# Interface edits in a minibinder against a Pseudomonadota DNA-binding transcriptional regulator

The target, a DNA-binding transcriptional regulator from Pseudomonadota, possibly a single domain of it, had the sequence: MKDHRILNAREELAAEDRLYRAILASRNIDECRAFFHDLCTPAELQALKDRWAVAELLAAGELSYRQIHEQTGVSVTTIGRVARYLSAGAGGYAKALQRTTRQGRHAP

The starting design, an 87-residue minibinder, had the sequence: PPGETEEQRLDRKFSELMIDKIKKSIAFEKLAKKKGMSSEVIEDFLNRVDDLYEELQKAPLNDESLQKVSDKIEKLYNESVEKVLNS

The site on the target was mostly helical. It offered nonpolar surface at Y65, V76, G80, A83 and A88, polar groups at S64, H69, S75 and T77, and positive charge at R66, R81 and R84. The binder faced it with its first two helices and a loop. All structures and binding outcomes below were in silico predictions, not measurements. Every edit was made in the binder, on the best design so far.

## 1. Candidate S15V, Y53A, Q57M

The bottom line on S15V, Y53A and Q57M was far poorer predicted binding, with no reliable pose. In helix 2, Y53 had covered target V76, T77 and G80, while Q57 had hydrogen-bonded to the V76 backbone. Alanine removed the ring and methionine the polar tip, and either loss may have mattered. S15, in helix 1, had only grazed the target.

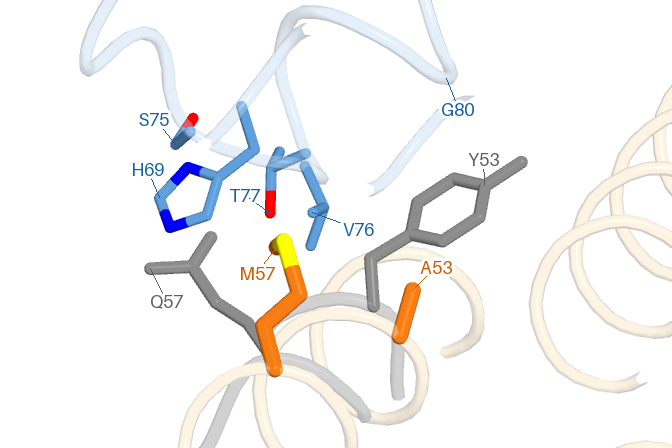
Q57M and Y53A laid onto the earlier pose near target H69, V76, T77 and G80, with old side chains gray, new ones orange and target residues blue. These views use one predicted model apiece and draw its polar contacts as dashes; a bond that most other predictions lack is treated as absent in the text.

## 2. Candidate L46M, Q57N, L61A

When L46M, Q57N and L61A were evaluated, the binder was predicted to bind more weakly than the best design so far. The shorter N57 still met target V76 but lost the backbone hydrogen bond and the packing against H69. In the loop, A61 lost hold of target R66, and in helix 2, M46 only brushed R84. A new hydrogen bond from binder E54 to target T77 evidently did not compensate.

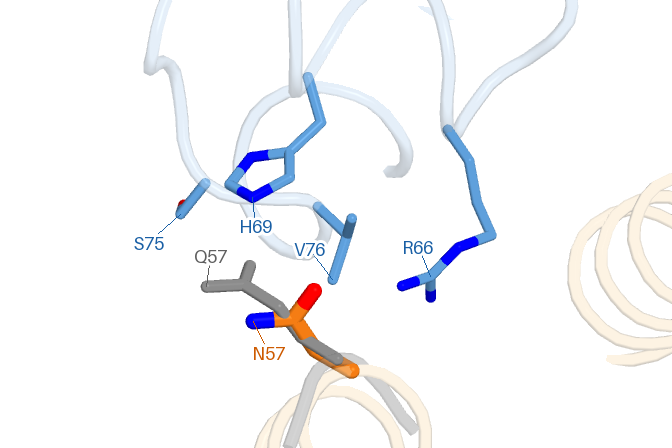
Q57N beside target R66, H69, S75 and V76.

## 3. Candidate D11Q, L46V, Y53L

Following D11Q, L46V and Y53L, the modelled complex was much less stable, and its geometry uncertain. D11, in helix 1, had hydrogen-bonded to target S64, and L46 had rested against R84. Valine shortened that reach, while leucine lacked the flat face that Y53 had laid over target G80. No single cause could be separated.

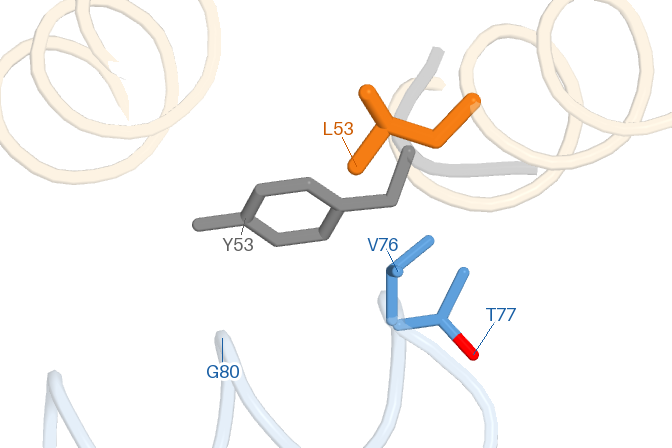
Y53L beside target V76, T77 and G80.

## 4. Candidate S15V, S25D

S15V with S25D was a probable severe impairment, and the model could not place the binder with confidence. These helix 1 serines had made only glancing contact, S15 with target S64 and Y65, and S25 with R84. Such light contacts did not explain the result, although β-branched valine and aspartate are both mediocre helix formers.

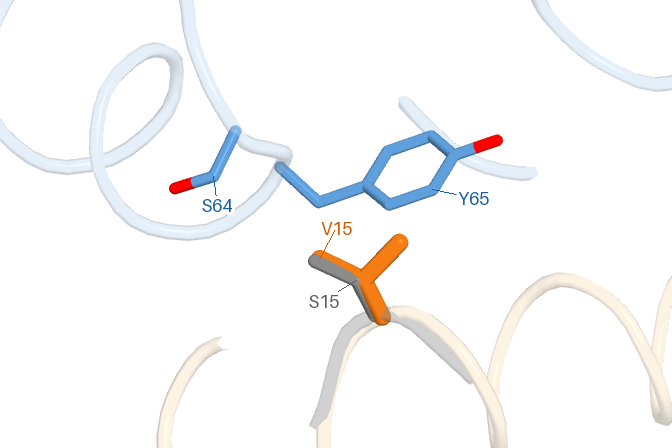
S15V laid onto the earlier pose near target S64 and Y65.

## 5. Candidate D11S, E54S

For D11S and E54S, the result was far poorer predicted binding, without a trustworthy pose. Serine may have been too short to preserve the hydrogen bond from D11 to target S64. E54, in helix 2, had scarcely met T77. Both edits also removed negative charge facing an arginine-rich site.

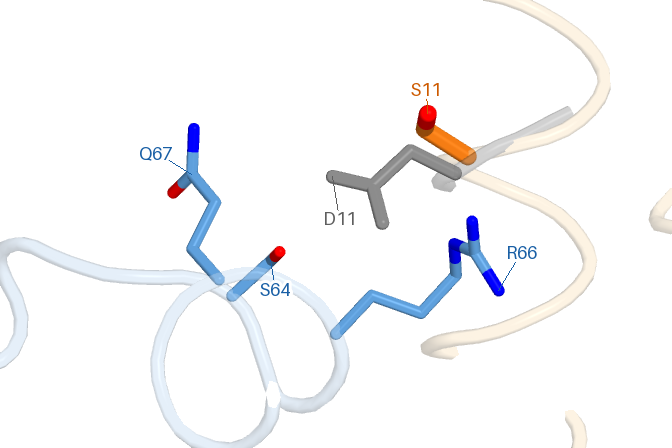
D11S laid onto the earlier pose near target S64, R66 and Q67.

## 6. Candidate D11V, E29Q, D50P

The candidate carrying D11V, E29Q and D50P was expected to bind far more weakly, and no dependable pose emerged. Three charged partners were removed together: D11 for target S64, E29 in helix 1 for its salt bridge with R84, and D50 in helix 2 for its salt bridge with R81. Proline probably also distorted that helix.

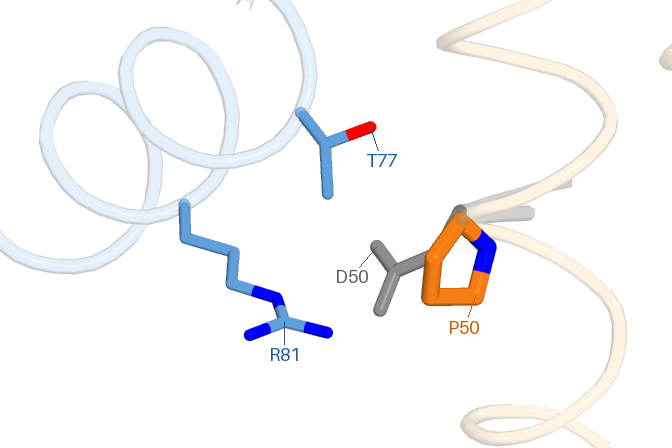
D50P laid onto the earlier pose near target T77 and R81.

## 7. Candidate I22L, L46R, L61A

After I22L, L46R and L61A, the computed complex was much less stable and poorly defined. I22, in helix 1, had nestled among target Y65, A83 and R84, where leucine's different branching might fit less well. R46 introduced positive charge at a position facing target R84, and A61 again shortened the side chain facing R66.

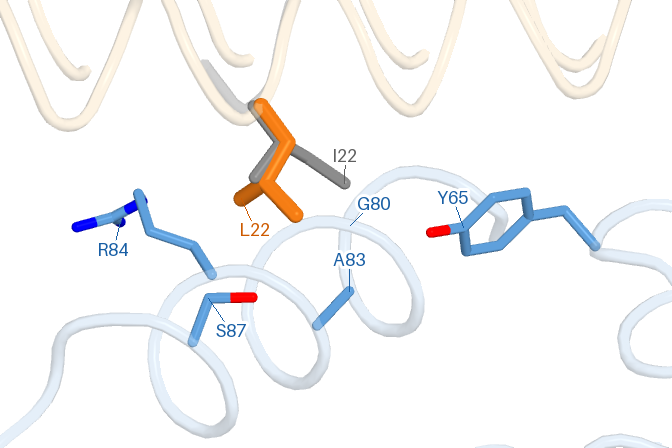
I22L laid onto the earlier pose near target Y65, A83 and R84.

## 8. Candidate E54I, Q57H

E54I with Q57H was predicted to impair binding greatly, leaving no credible pose. The rigid histidine ring may have been unable to reproduce the hydrogen bond from Q57 to the target V76 backbone. Isoleucine meanwhile replaced an acid near the polar target T77.

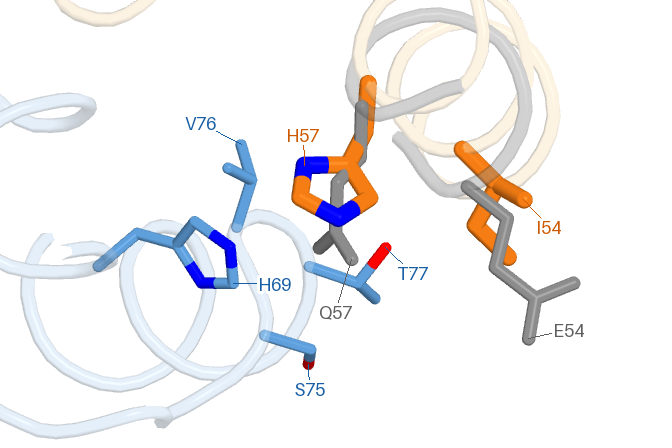
Q57H and E54I beside target H69, S75, V76 and T77.

## 9. Candidate I26L, L46I, Y53R

The verdict on I26L, L46I and Y53R was far poorer predicted binding, with the pose unresolved. I26, in helix 1, had packed against target R84 and A88, and L46 against R84. Those two edits changed only shape. Y53R seemed the harsher change, exchanging the ring over target G80 for a flexible cation, but it was not tested alone.

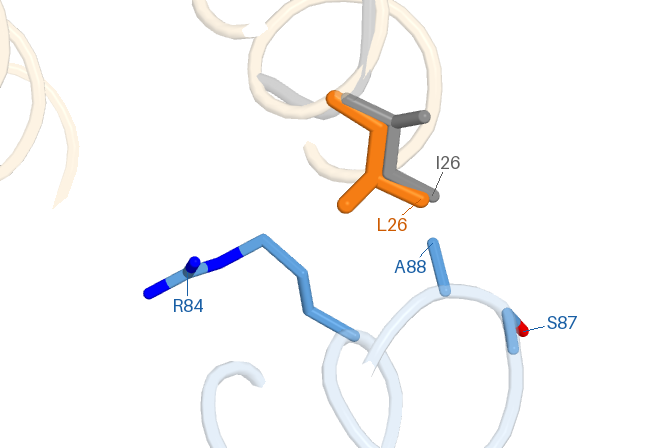
I26L laid onto the earlier pose near target R84, S87 and A88.

## 10. Candidate M18Y, I22L, D50N

With M18Y, I22L and D50N, the binder was predicted to bind much more weakly and could not be positioned reliably. M18, in helix 1, had lain against target Y65 and V76, where a stiff ring might have crowded both the target and the neighbouring L22. Asparagine kept the size of D50 but not the charge needed to pair with target R81.

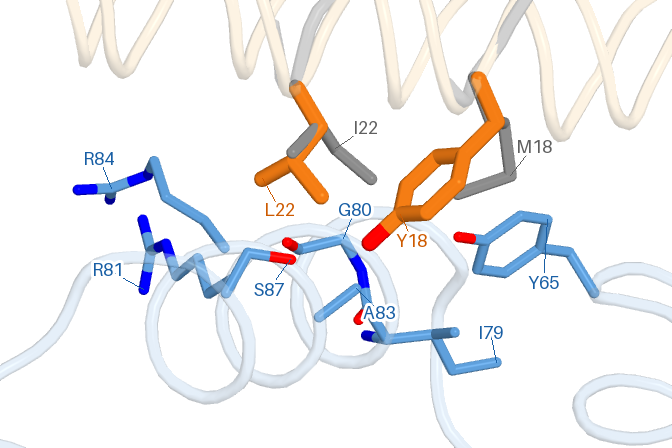
M18Y and I22L laid onto the earlier pose near target Y65, G80, A83 and R84.

## 11. Candidate Q57E, K83E

Following Q57E and K83E, the modelled complex was more stable, and both edits were carried forward. Like glutamine, E57 packed against target H69 and V76 and hydrogen-bonded to the V76 backbone. Binder position 83, in helix 3, had no lasting target contact before or after. The contacts thus offered no explanation, but added negative charge plausibly suited the basic site.

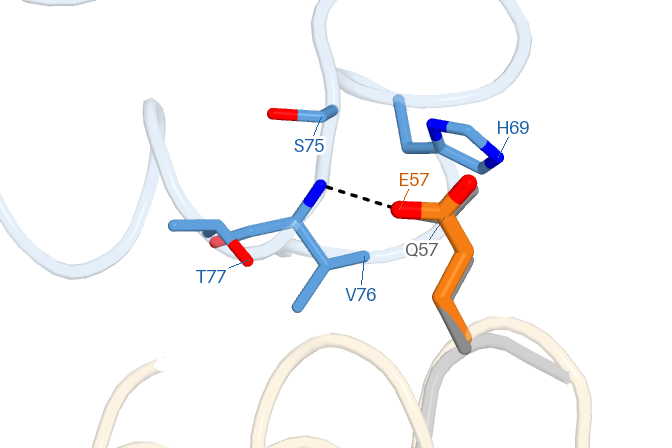
Q57E beside target H69, S75, V76 and T77.

## 12. Candidate E29Y, L46W

E29Y with L46W was a probable large impairment relative to the new best design. W46 still packed against target R84, as leucine had. Y29, however, lost the salt bridge to that arginine and made no lasting contact in its place. This pointed to the missing charge, though the bulk of tryptophan could have contributed.

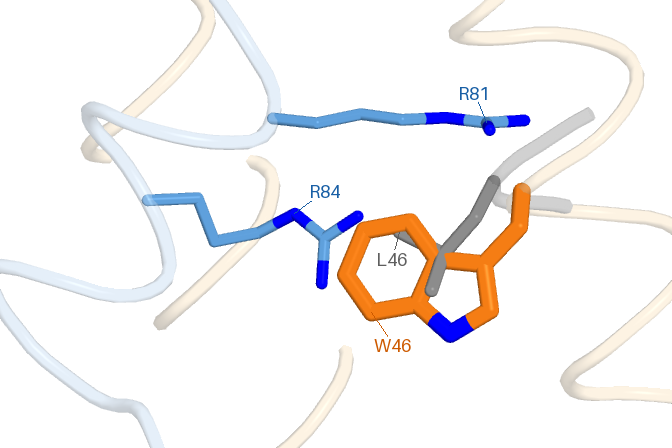
L46W beside target R81 and R84.

## 13. Candidate I19E, L61F

The bottom line on I19E and L61F was improved predicted binding, and both were retained. In helix 1, I19 had merely skimmed target Y65, whereas E19 packed against it and formed a hydrogen bond. F61 kept the loop's contact with target R66, and an aromatic ring can lie favorably against arginine. Either edit could have supplied the gain.

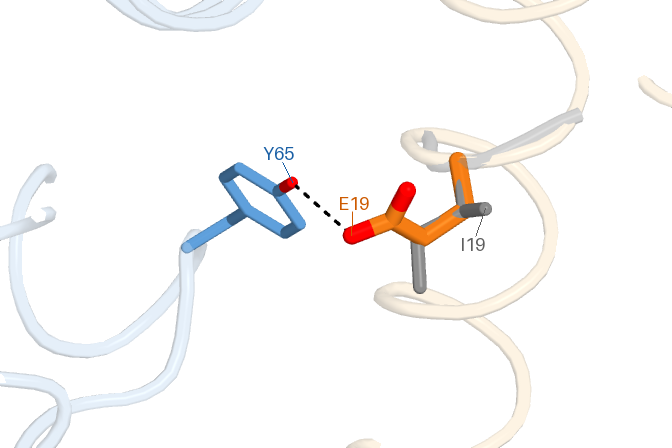
I19E beside target Y65.

## 14. Candidate K34E, E57G

On evaluation, K34E with E57G was predicted to bind more weakly than the best design so far. Glycine gave up the hydrogen bond to target V76 and most of the packing against H69 and V76, and it tends to loosen helices. Position 34, in helix 1, stayed clear of the target, making E57G the likelier cause.

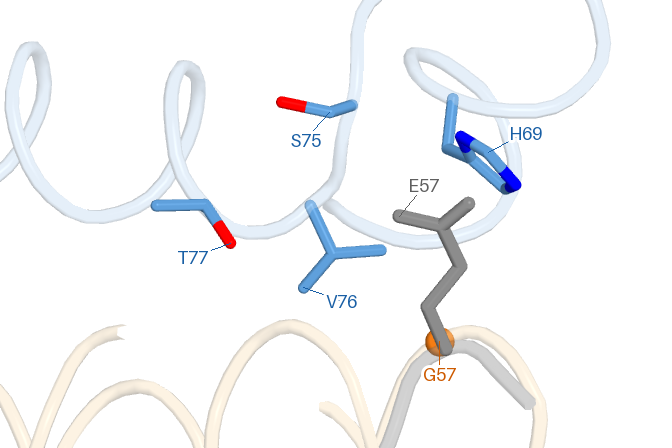
E57G beside target H69, S75, V76 and T77.

## 15. Candidate F14H, L46A

After F14H and L46A, the computed complex was about equally stable, and neither edit was kept. In helix 1, H14 retained phenylalanine's contact with target R66 but not V76, while A46 only skirted R81 and R84. Binder S15, M18 and E43 gained contacts with target Y65, G80 and R81, respectively, the last a salt bridge. Binder I22 lost Y65, and D50 and Y53 each lost an interaction with T77. These shifts apparently balanced.

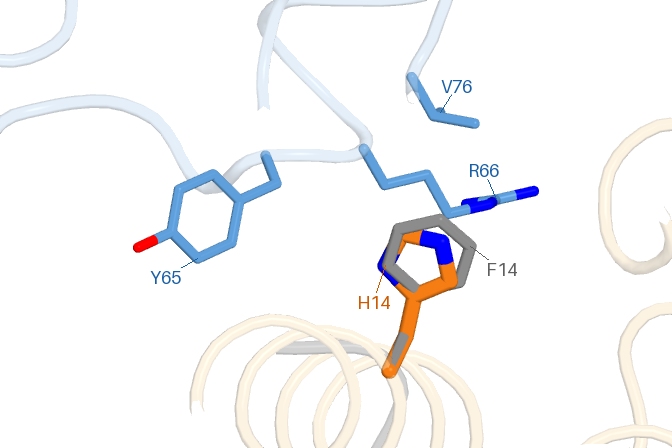
F14H beside target Y65, R66 and V76.

## 16. Candidate S15Y, E19W, Y53W

S15Y, E19W and Y53W were predicted to impair binding severely, and no convincing pose remained. The first two put large rings at positions facing target Y65 and removed the carboxylate that had hydrogen-bonded to it. The third enlarged the ring over target V76, T77 and G80. Overcrowding was a reasonable inference.

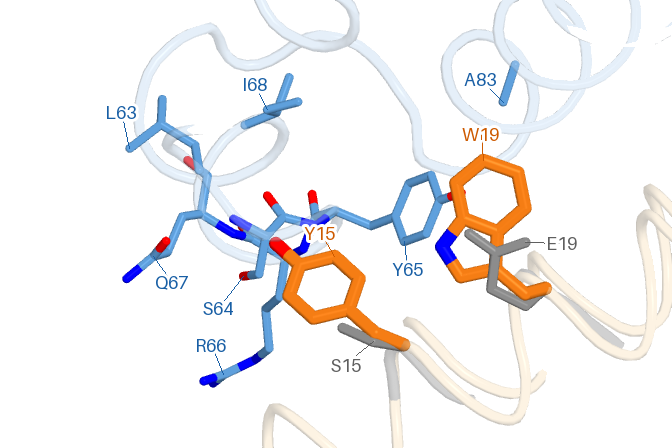
S15Y and E19W laid onto the earlier pose near target S64, Y65 and R66.

## 17. Candidate K21F, N47D, V81S

For K21F, N47D and V81S, the result was improved predicted binding, and all three were carried forward. Binder positions 21, in helix 1, and 81, in helix 3, made no sustained target contact. D47, in helix 2, only grazed target R81, as asparagine had, and binder D50 lost a backbone hydrogen bond to T77. The contacts did not account for the gain, although the binder had again become more negative.

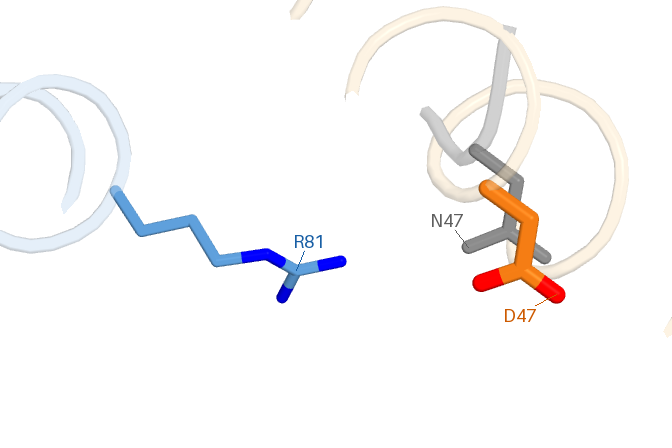
N47D beside target R81.

## 18. Candidate E7A, I22L, L56I

The candidate with E7A, I22L and L56I was expected to bind more weakly than the best design so far. L22 held target A83 and R84 but lost Y65, which binder F14 now contacted. In helix 1, A7 gave up an acid's faint contact with target R66, while position 56, in helix 2, stayed marginal to V76. Altered packing or lost charge could have been responsible.

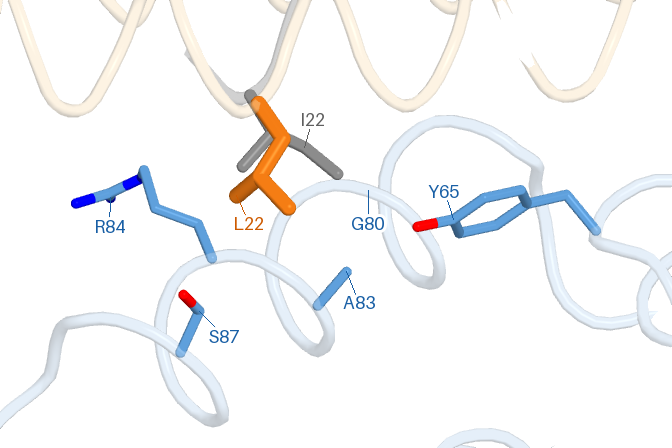
I22L beside target Y65, A83 and R84.

## The final design and what the target favored

Candidate 17 was the best overall, combining I19E, K21F, N47D, Q57E, L61F, V81S and K83E. It had a confidently modelled interface and far better predicted binding than the starting design.

Its sequence was: PPGETEEQRLDRKFSELMEDFIKKSIAFEKLAKKKGMSSEVIEDFLDRVDDLYEELEKAPFNDESLQKVSDKIEKLYNESSEEVLNS

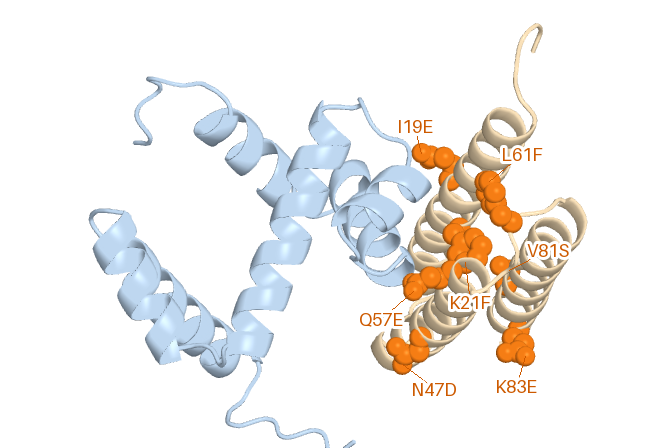
The whole final complex, with the target pale blue, the binder pale orange and side chains differing from the start as orange spheres.

Because edits always came in groups, preferences at single positions remained inferences. The predictions favored a fitted nonpolar centre, with binder M18, I22 and I26 along target Y65, V76, A83, R84 and A88, and binder Y53 over V76, T77 and G80. Rings at binder positions 14 and 61 suited target R66. Position 46 seemed less demanding, since alanine was tolerated alongside F14H.

Around this centre, the predictions favored acids: binder D11 for target S64, E19 for Y65, E29 for R84, D50 for R81, and E57, long enough to reach the V76 backbone. Every improvement made the binder more negative, although charge did not rescue a candidate that lost the position 57 side chain. The predictions disfavored candidates that removed these acids, shortened position 57, replaced Y53 or I22, or put bulkier side chains at positions 15 and 18, or tryptophan at 19, beside target Y65.